User: The target is a SnoaL-like domain-containing protein from Actinomycetes: MTDIHAQDLAARYIALWIEPDVESRRRAIQELWVEGGTHILQPPQEIREIAAGLGFDSTTLQAHGHDELDVRVTRSYERFVAPGQFTFRARGNAVRLHDIVKFDWEMVPVGGGEAVGSGLEVLVLDENGRITADYMFPGI

The starting design is a 67-residue minibinder: SDEEDEKKVKLISKYVMYALVFDPDVDLEEIIDGLEKFLKENPDYNPKQKEVVKELIKVLEDKLDDQ

Where do they meet?

Model: The binder's first helix lies along a hydrophobic surface formed by target I47, I50, A51, L54 and F56, and continues past target L41 and L61 to the helix bearing R72, R75 and R79. The binder's second helix also meets target L54 and F56. All structures and binding outcomes here are computed, with nothing measured experimentally.

User: What do K8->L, L11->Y and Y15->F do? Binder K8 touches target I50, L11 meets E46 and I50, and Y15 rests on I47, A51 and F56.

Model: This variant is predicted to bind worse than the start, which remains the running best. Y11 adds target I47 and I140, while F15 trades I47 for I50 and L54. Binder K7 loses its salt bridge to target E46, so the new rings may unsettle neighbouring contacts.

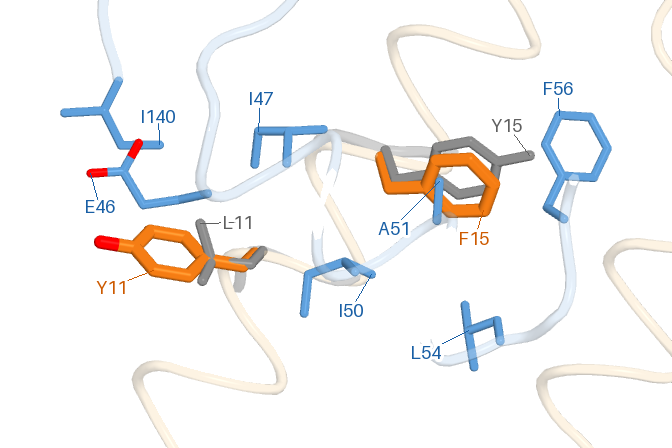
Y15->F and L11->Y near target E46, I47, I50 and F56, with old side chains gray, new ones orange and target residues blue. In every panel, a dashed line is a polar contact in that particular model; the description keeps to bonds found in a majority of the models.

User: What about K8->R, Y15->W and D25->N? Binder K8 and Y15 sit as before, and loop residue D25 has no steady partner.

Model: It is a better predicted binder and becomes the running best, carrying all three changes forward. R8 stays on target I50, W15 keeps the tyrosine's partners and adds T59 and L61, and N25 hydrogen-bonds to E68. Both the broader ring and the removal of a negative charge near E68 plausibly help.

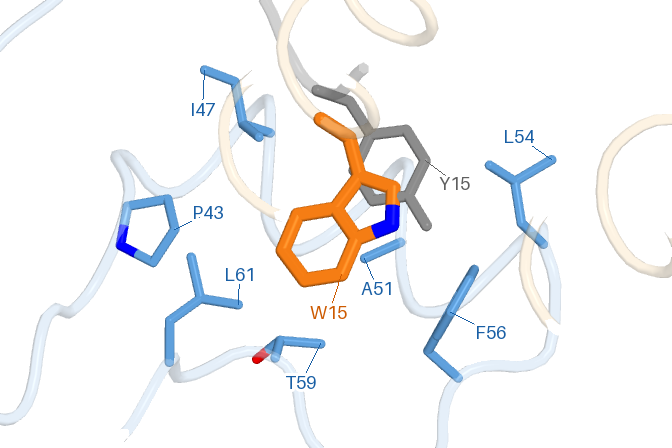
Y15->W among target I47, A51, F56, T59 and L61.

User: And I12->V with W15->T? Binder I12 touches target I50, while W15 spans I47, A51, F56, T59 and L61.

Model: The pair scores below the running best. V12 retains target I50, but T15 falls short of T59 and L61, probably leaving that surface underfilled.

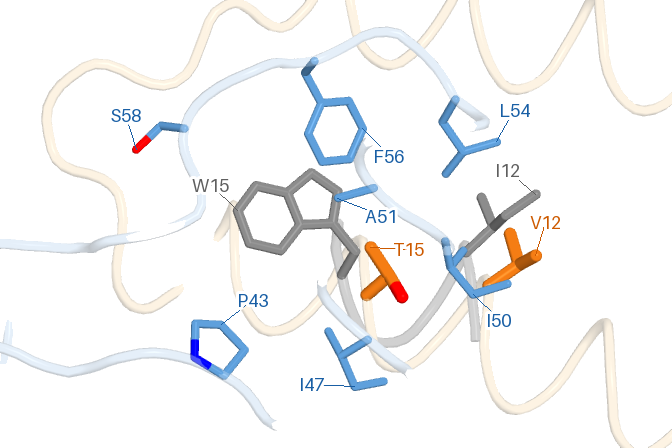
W15->T and I12->V beside target I47, I50, A51 and F56.

User: How do R8->Y and P24->R fare? Binder R8 meets target I50, and P24, in the loop, lies against A63, E68 and V71.

Model: Together they are predicted to bind worse. Y8 keeps target I50, and R24 forms a salt bridge with E68 but leaves A63 and V71. Binder W15 also loses target T59 and L61, so the charge pair may not repay the lost packing.

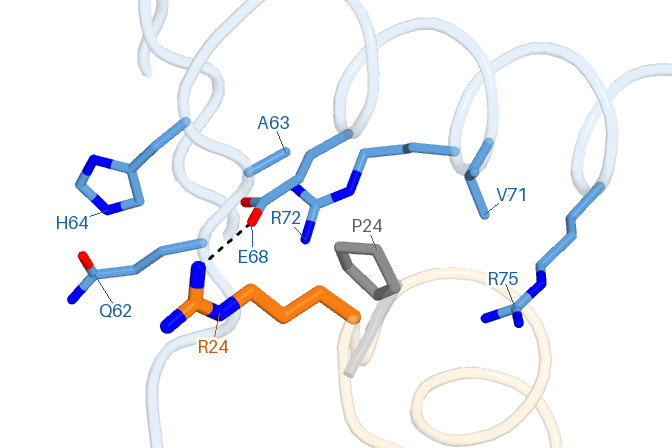
P24->R near target A63, E68 and V71.

User: In the binder's second helix, I31 touches target F56 and G34 grazes L54. What follows from I31->L and G34->A?

Model: This variant scores above the running best and replaces it, so both changes stay. L31 and A34 both rest on target F56, and binder I12 regains target L54. Alanine adds a methyl group and favors a helix more than glycine does, which may help, though neither change is tested alone.

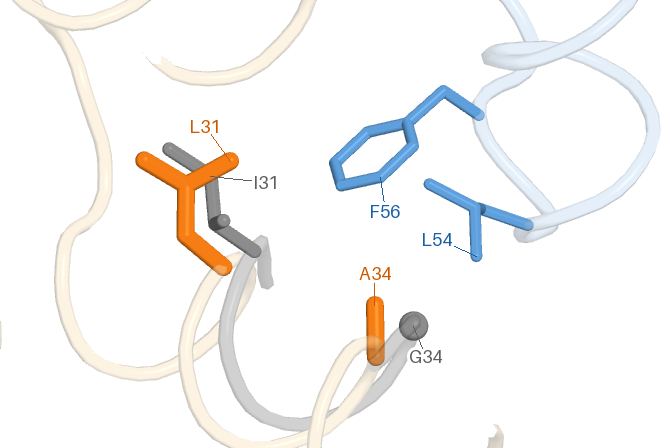
I31->L and G34->A beside target L54 and F56.

User: What of K14->D, P24->I and E30->F? Binder K14 touches target I47, P24 meets A63, E68 and V71, and E30 lies on F56.

Model: It scores about level with the running best, which stands. D14 keeps target I47, I24 adds R72 and a backbone hydrogen bond to R75, and F30 adds G55. Binder N25 loses its bond to target E68, perhaps offsetting the gains.

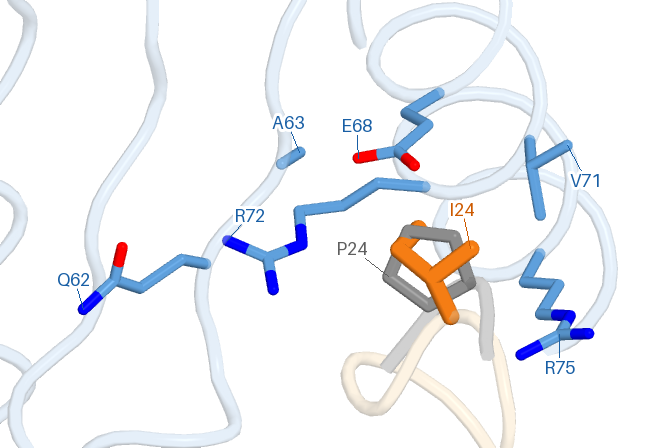
P24->I among target A63, E68, V71, R72 and R75.

User: And just P24->I and E30->F, from those same contacts?

Model: Predicted binding is again about unchanged, and neither is kept. The new side chains sit much as before, and binder N25 again loses its bond. The comparison suggests that the charge at binder position 14 matters little.

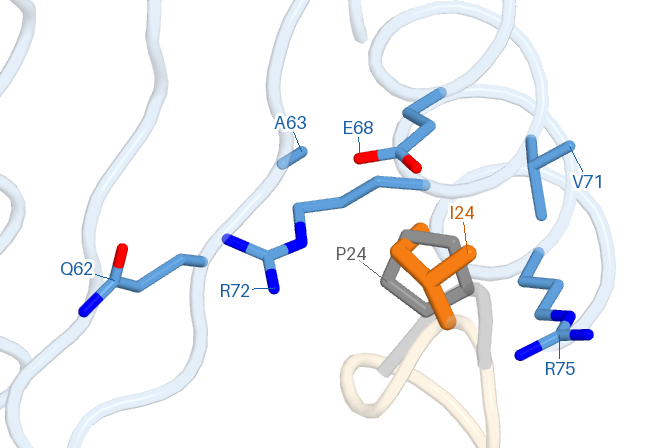
P24->I beside target A63, E68, V71 and R72.

User: What happens with R8->Q, L20->M and P24->D? Binder R8 now only brushes target I50, L20 has a backbone hydrogen bond to R75, and P24 covers A63, E68 and V71.

Model: The result is a poorer predicted binder. Q8 still brushes target I50, and M20 loses the bond to R75. D24 pairs with R75 but sits near the like-charged E68, which loses its bond to binder N25. These losses may add up.

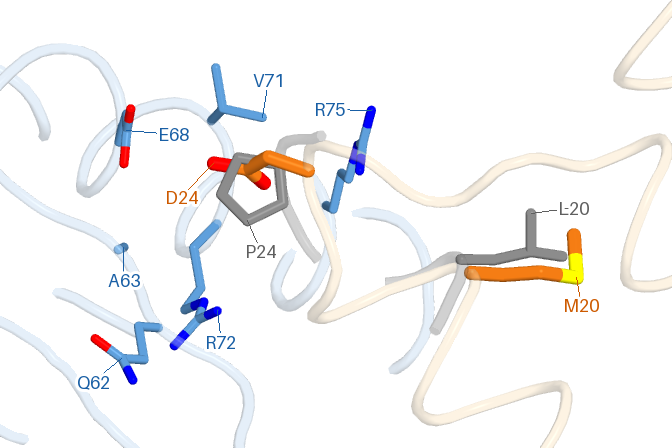
P24->D and L20->M near target E68 and R75.

User: How about W15->F, V21->T and D65->E? Binder W15 reaches from target I47 to L61, V21 meets R75, S76 and R79, and binder D65, in the third helix, has no lasting contact.

Model: This one scores below the running best. F15 gains target L54 but loses T59 and L61, T21 keeps only R79, and binder E65 stays unengaged. Reduced nonpolar coverage is a likely cause.

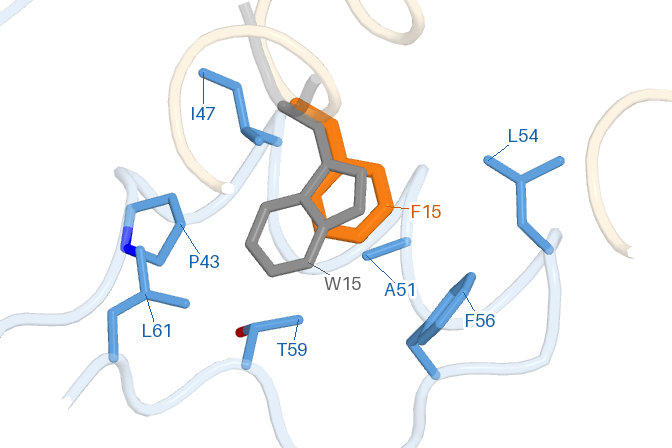
W15->F among target I47, L54, F56, T59 and L61.

User: And V21->E, F22->V and D23->F? Binder V21 sits as before. F22 touches target L41, L61, R72, S76 and F80, with a backbone hydrogen bond to R72, and D23 has one to R75.

Model: The variant is predicted to bind far worse, and the binder shifts position. E21 forms a salt bridge with target R79, V22 touches only R75, and F23 takes over L41, L61 and R72. Moving the ring along by one residue may drag the binder out of register, as its W15 leaves target A51 and F56.

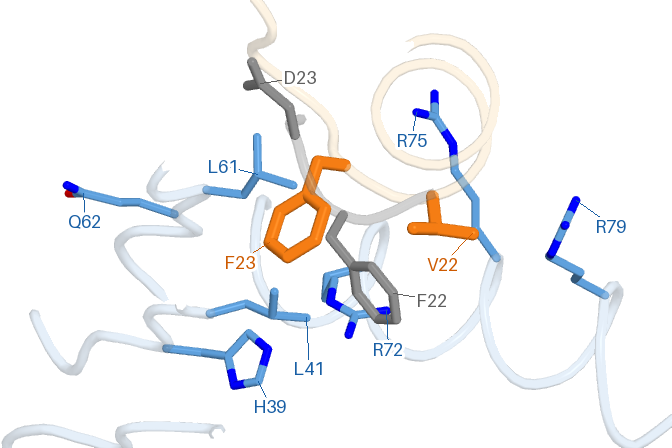
F22->V and D23->F near target L41, L61, R72 and R75.

User: Binder L11 touches target E46 and I50, and binder F38 meets L54. What do L11->E and F38->Q give?

Model: They give a poorer predicted binder. Both keep their partners, and E11 adds target I47. Polar groups probably suit these hydrophobic neighbours less well, and E11 brings an acid close to target E46.

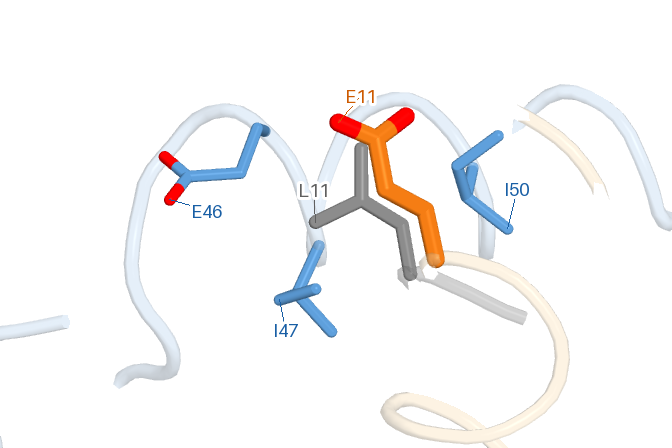
L11->E beside target E46, I47 and I50.

User: What about L20->Q, F22->Q and N25->R? Binder L20 bonds to target R75, F22 nestles among L41, L61, R72, S76 and F80, and N25 bonds to E68.

Model: It scores far below the running best. Q20 keeps the backbone bond, Q22 adds a hydrogen bond to target R72, and R25 forms a salt bridge with E68. However, Q22 loses L61, S76 and F80, and placing its amide in a largely nonpolar pocket may be costly.

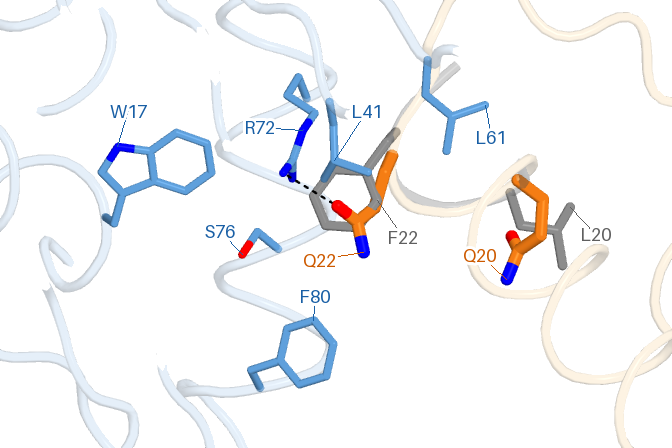
F22->Q and L20->Q with target L41, L61, R72 and F80.

User: And I12->L, P24->K and N25->L? Binder I12 touches target I50 and L54, P24 meets A63, E68 and V71, and N25 bonds to E68.

Model: This is a much poorer predicted binder. L12 keeps its partners, but K24 finds no stable contact and L25 turns to target L61. Binder F22 loses its backbone bond to target R72, pointing to a rearranged loop as the likely cost.

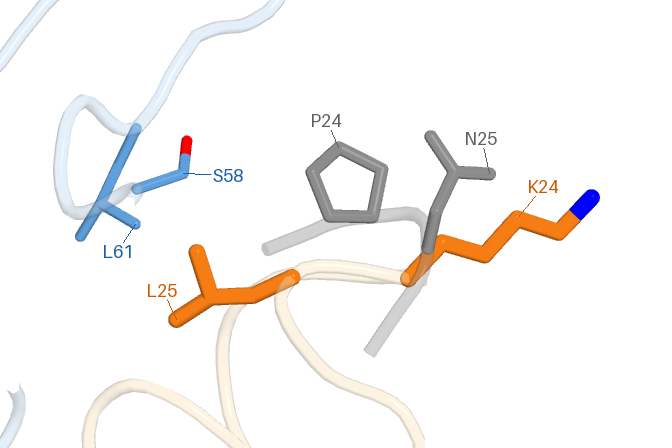
P24->K and N25->L near target S58 and L61, with the old binder overlaid on the new pose.

User: What comes of L11->E with Y18->L? Binder L11 meets target E46 and I50, and Y18 contacts L41, P43, P44, I47, L61 and P138.

Model: The pair is predicted to bind far worse. E11 touches target I47 and I50, while L18 retains only P43. The earlier variant containing L11->E falls less, so losing the tyrosine probably does much of the damage.

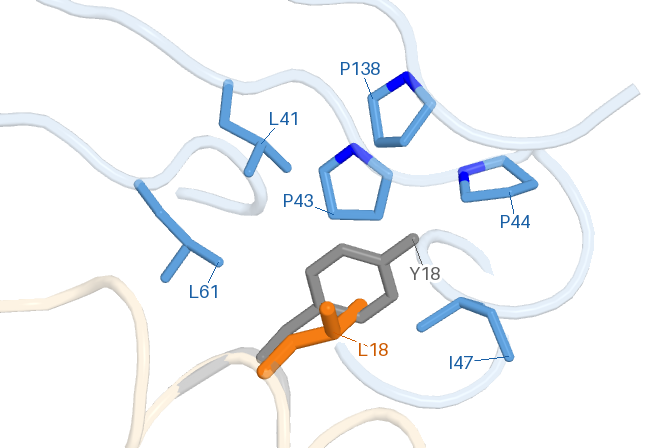
Y18->L among target L41, P43, P44, I47, L61 and P138.

User: How do P24->Y and E30->I compare? Binder P24 lies on target A63, E68 and V71, and E30 on F56.

Model: They score below the running best. I30 keeps target F56, but Y24 loses A63, binder N25 loses E68, and binder W15 leaves T59 and L61. A bulky ring in the loop may disturb the surrounding fit.

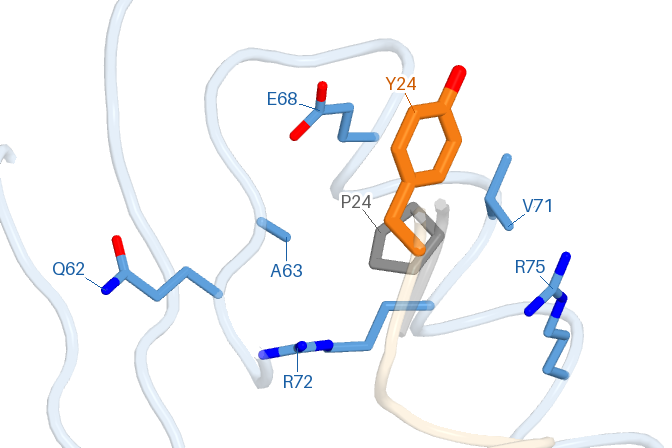
P24->Y near target A63, E68 and V71.

User: What about F22->S, E30->M and A34->M? Binder F22 fills its pocket by target L41, L61 and R72, while E30 and A34 touch F56.

Model: It is predicted to bind about as well, and the running best stays. S22 touches only target L61 and R72, both methionines meet F56, and M34 adds G55. Binder D23 trades its bond to target R75 for one to the backbone of Q62. These gains may compensate for the missing ring, but the contacts don't fully explain the result.

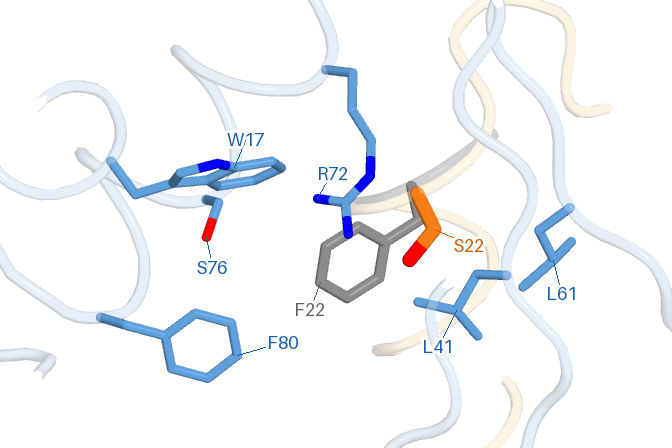
F22->S among target L41, L61, R72, S76 and F80.

User: And W15->Y, A19->V and P24->D? Binder W15 spans target I47, A51, F56, T59 and L61, A19 grazes L61, and P24 meets A63, E68 and V71.

Model: The variant scores roughly even with the running best and is not kept. Y15 exchanges target T59 and L61 for L54, V19 has no steady partner, and D24 forms a salt bridge with R75. A new hydrogen bond from binder K14 to the backbone of target I140 may help balance the losses.

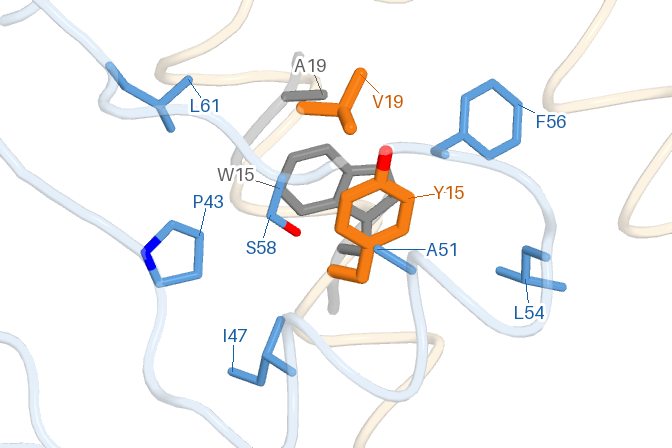
W15->Y and A19->V near target I47, L54, F56 and L61.

User: From those same residues and contacts, what do W15->F, A19->V and P24->I do?

Model: They make a far poorer predicted binder, with a shifted pose. F15 gains target L54 and loses L61, V19 stays unengaged, and I24 moves to L61. Binder Y18 loses target L41 and I47, a plausible cost. A19->V and P24->I each appear in neutral variants, so phenylalanine or the combination may be responsible.

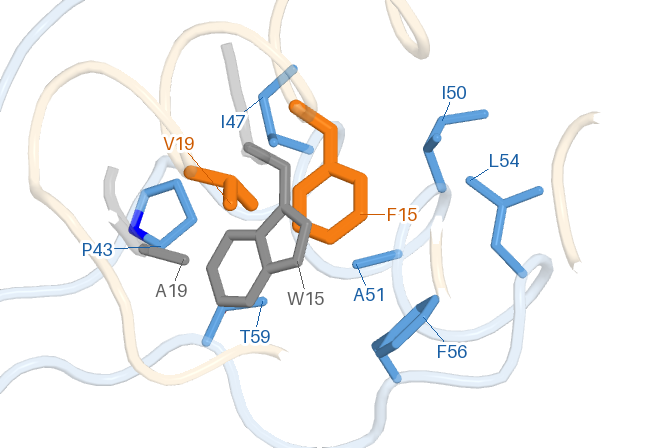
W15->F and A19->V near target I47, A51, L54, F56 and T59.

User: Which design is best overall?

Model: The one carrying K8->R, Y15->W, D25->N, I31->L and G34->A, which is predicted to bind better than the start and has a confidently modelled interface: SDEEDEKRVKLISKWVMYALVFDPNVDLEELIDALEKFLKENPDYNPKQKEVVKELIKVLEDKLDDQ

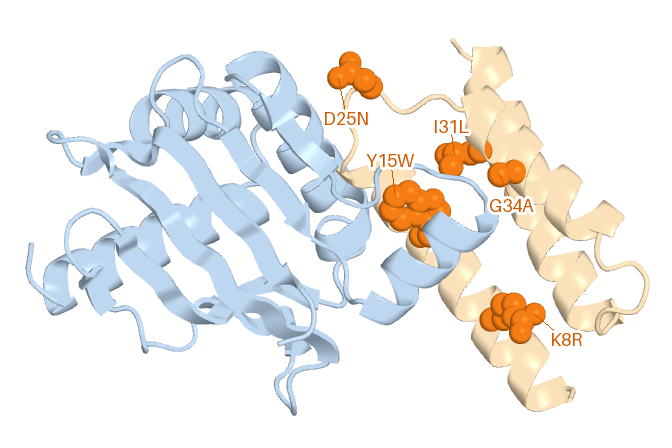
The final complex, with the target pale blue, the binder pale orange and side chains that differ from the start as orange spheres.

User: What does this target want from a binder?

Model: The predictions favor large aromatics on the binder's first helix: Y18 against target L41, P43, P44 and P138, and W15 reaching from I47 to L61. Tyrosine can serve at 15, whereas every variant with phenylalanine or threonine there scores lower. Around these, they favor nonpolar binder L11, I12, L31, A34 and F38 over target I50, L54 and F56, with binder V21 and F22 against the arginine-bearing helix, although serine at 22 is tolerated in one combination.

In the binder's loop, they favor P24 against target A63 and V71, and a neutral hydrogen-bonding N25 facing E68. They disfavor shrinking binder Y18, putting polar groups on the hydrophobic surface, and trading close packing for salt bridges. Because the changes come in groups, these preferences for single positions remain inferences.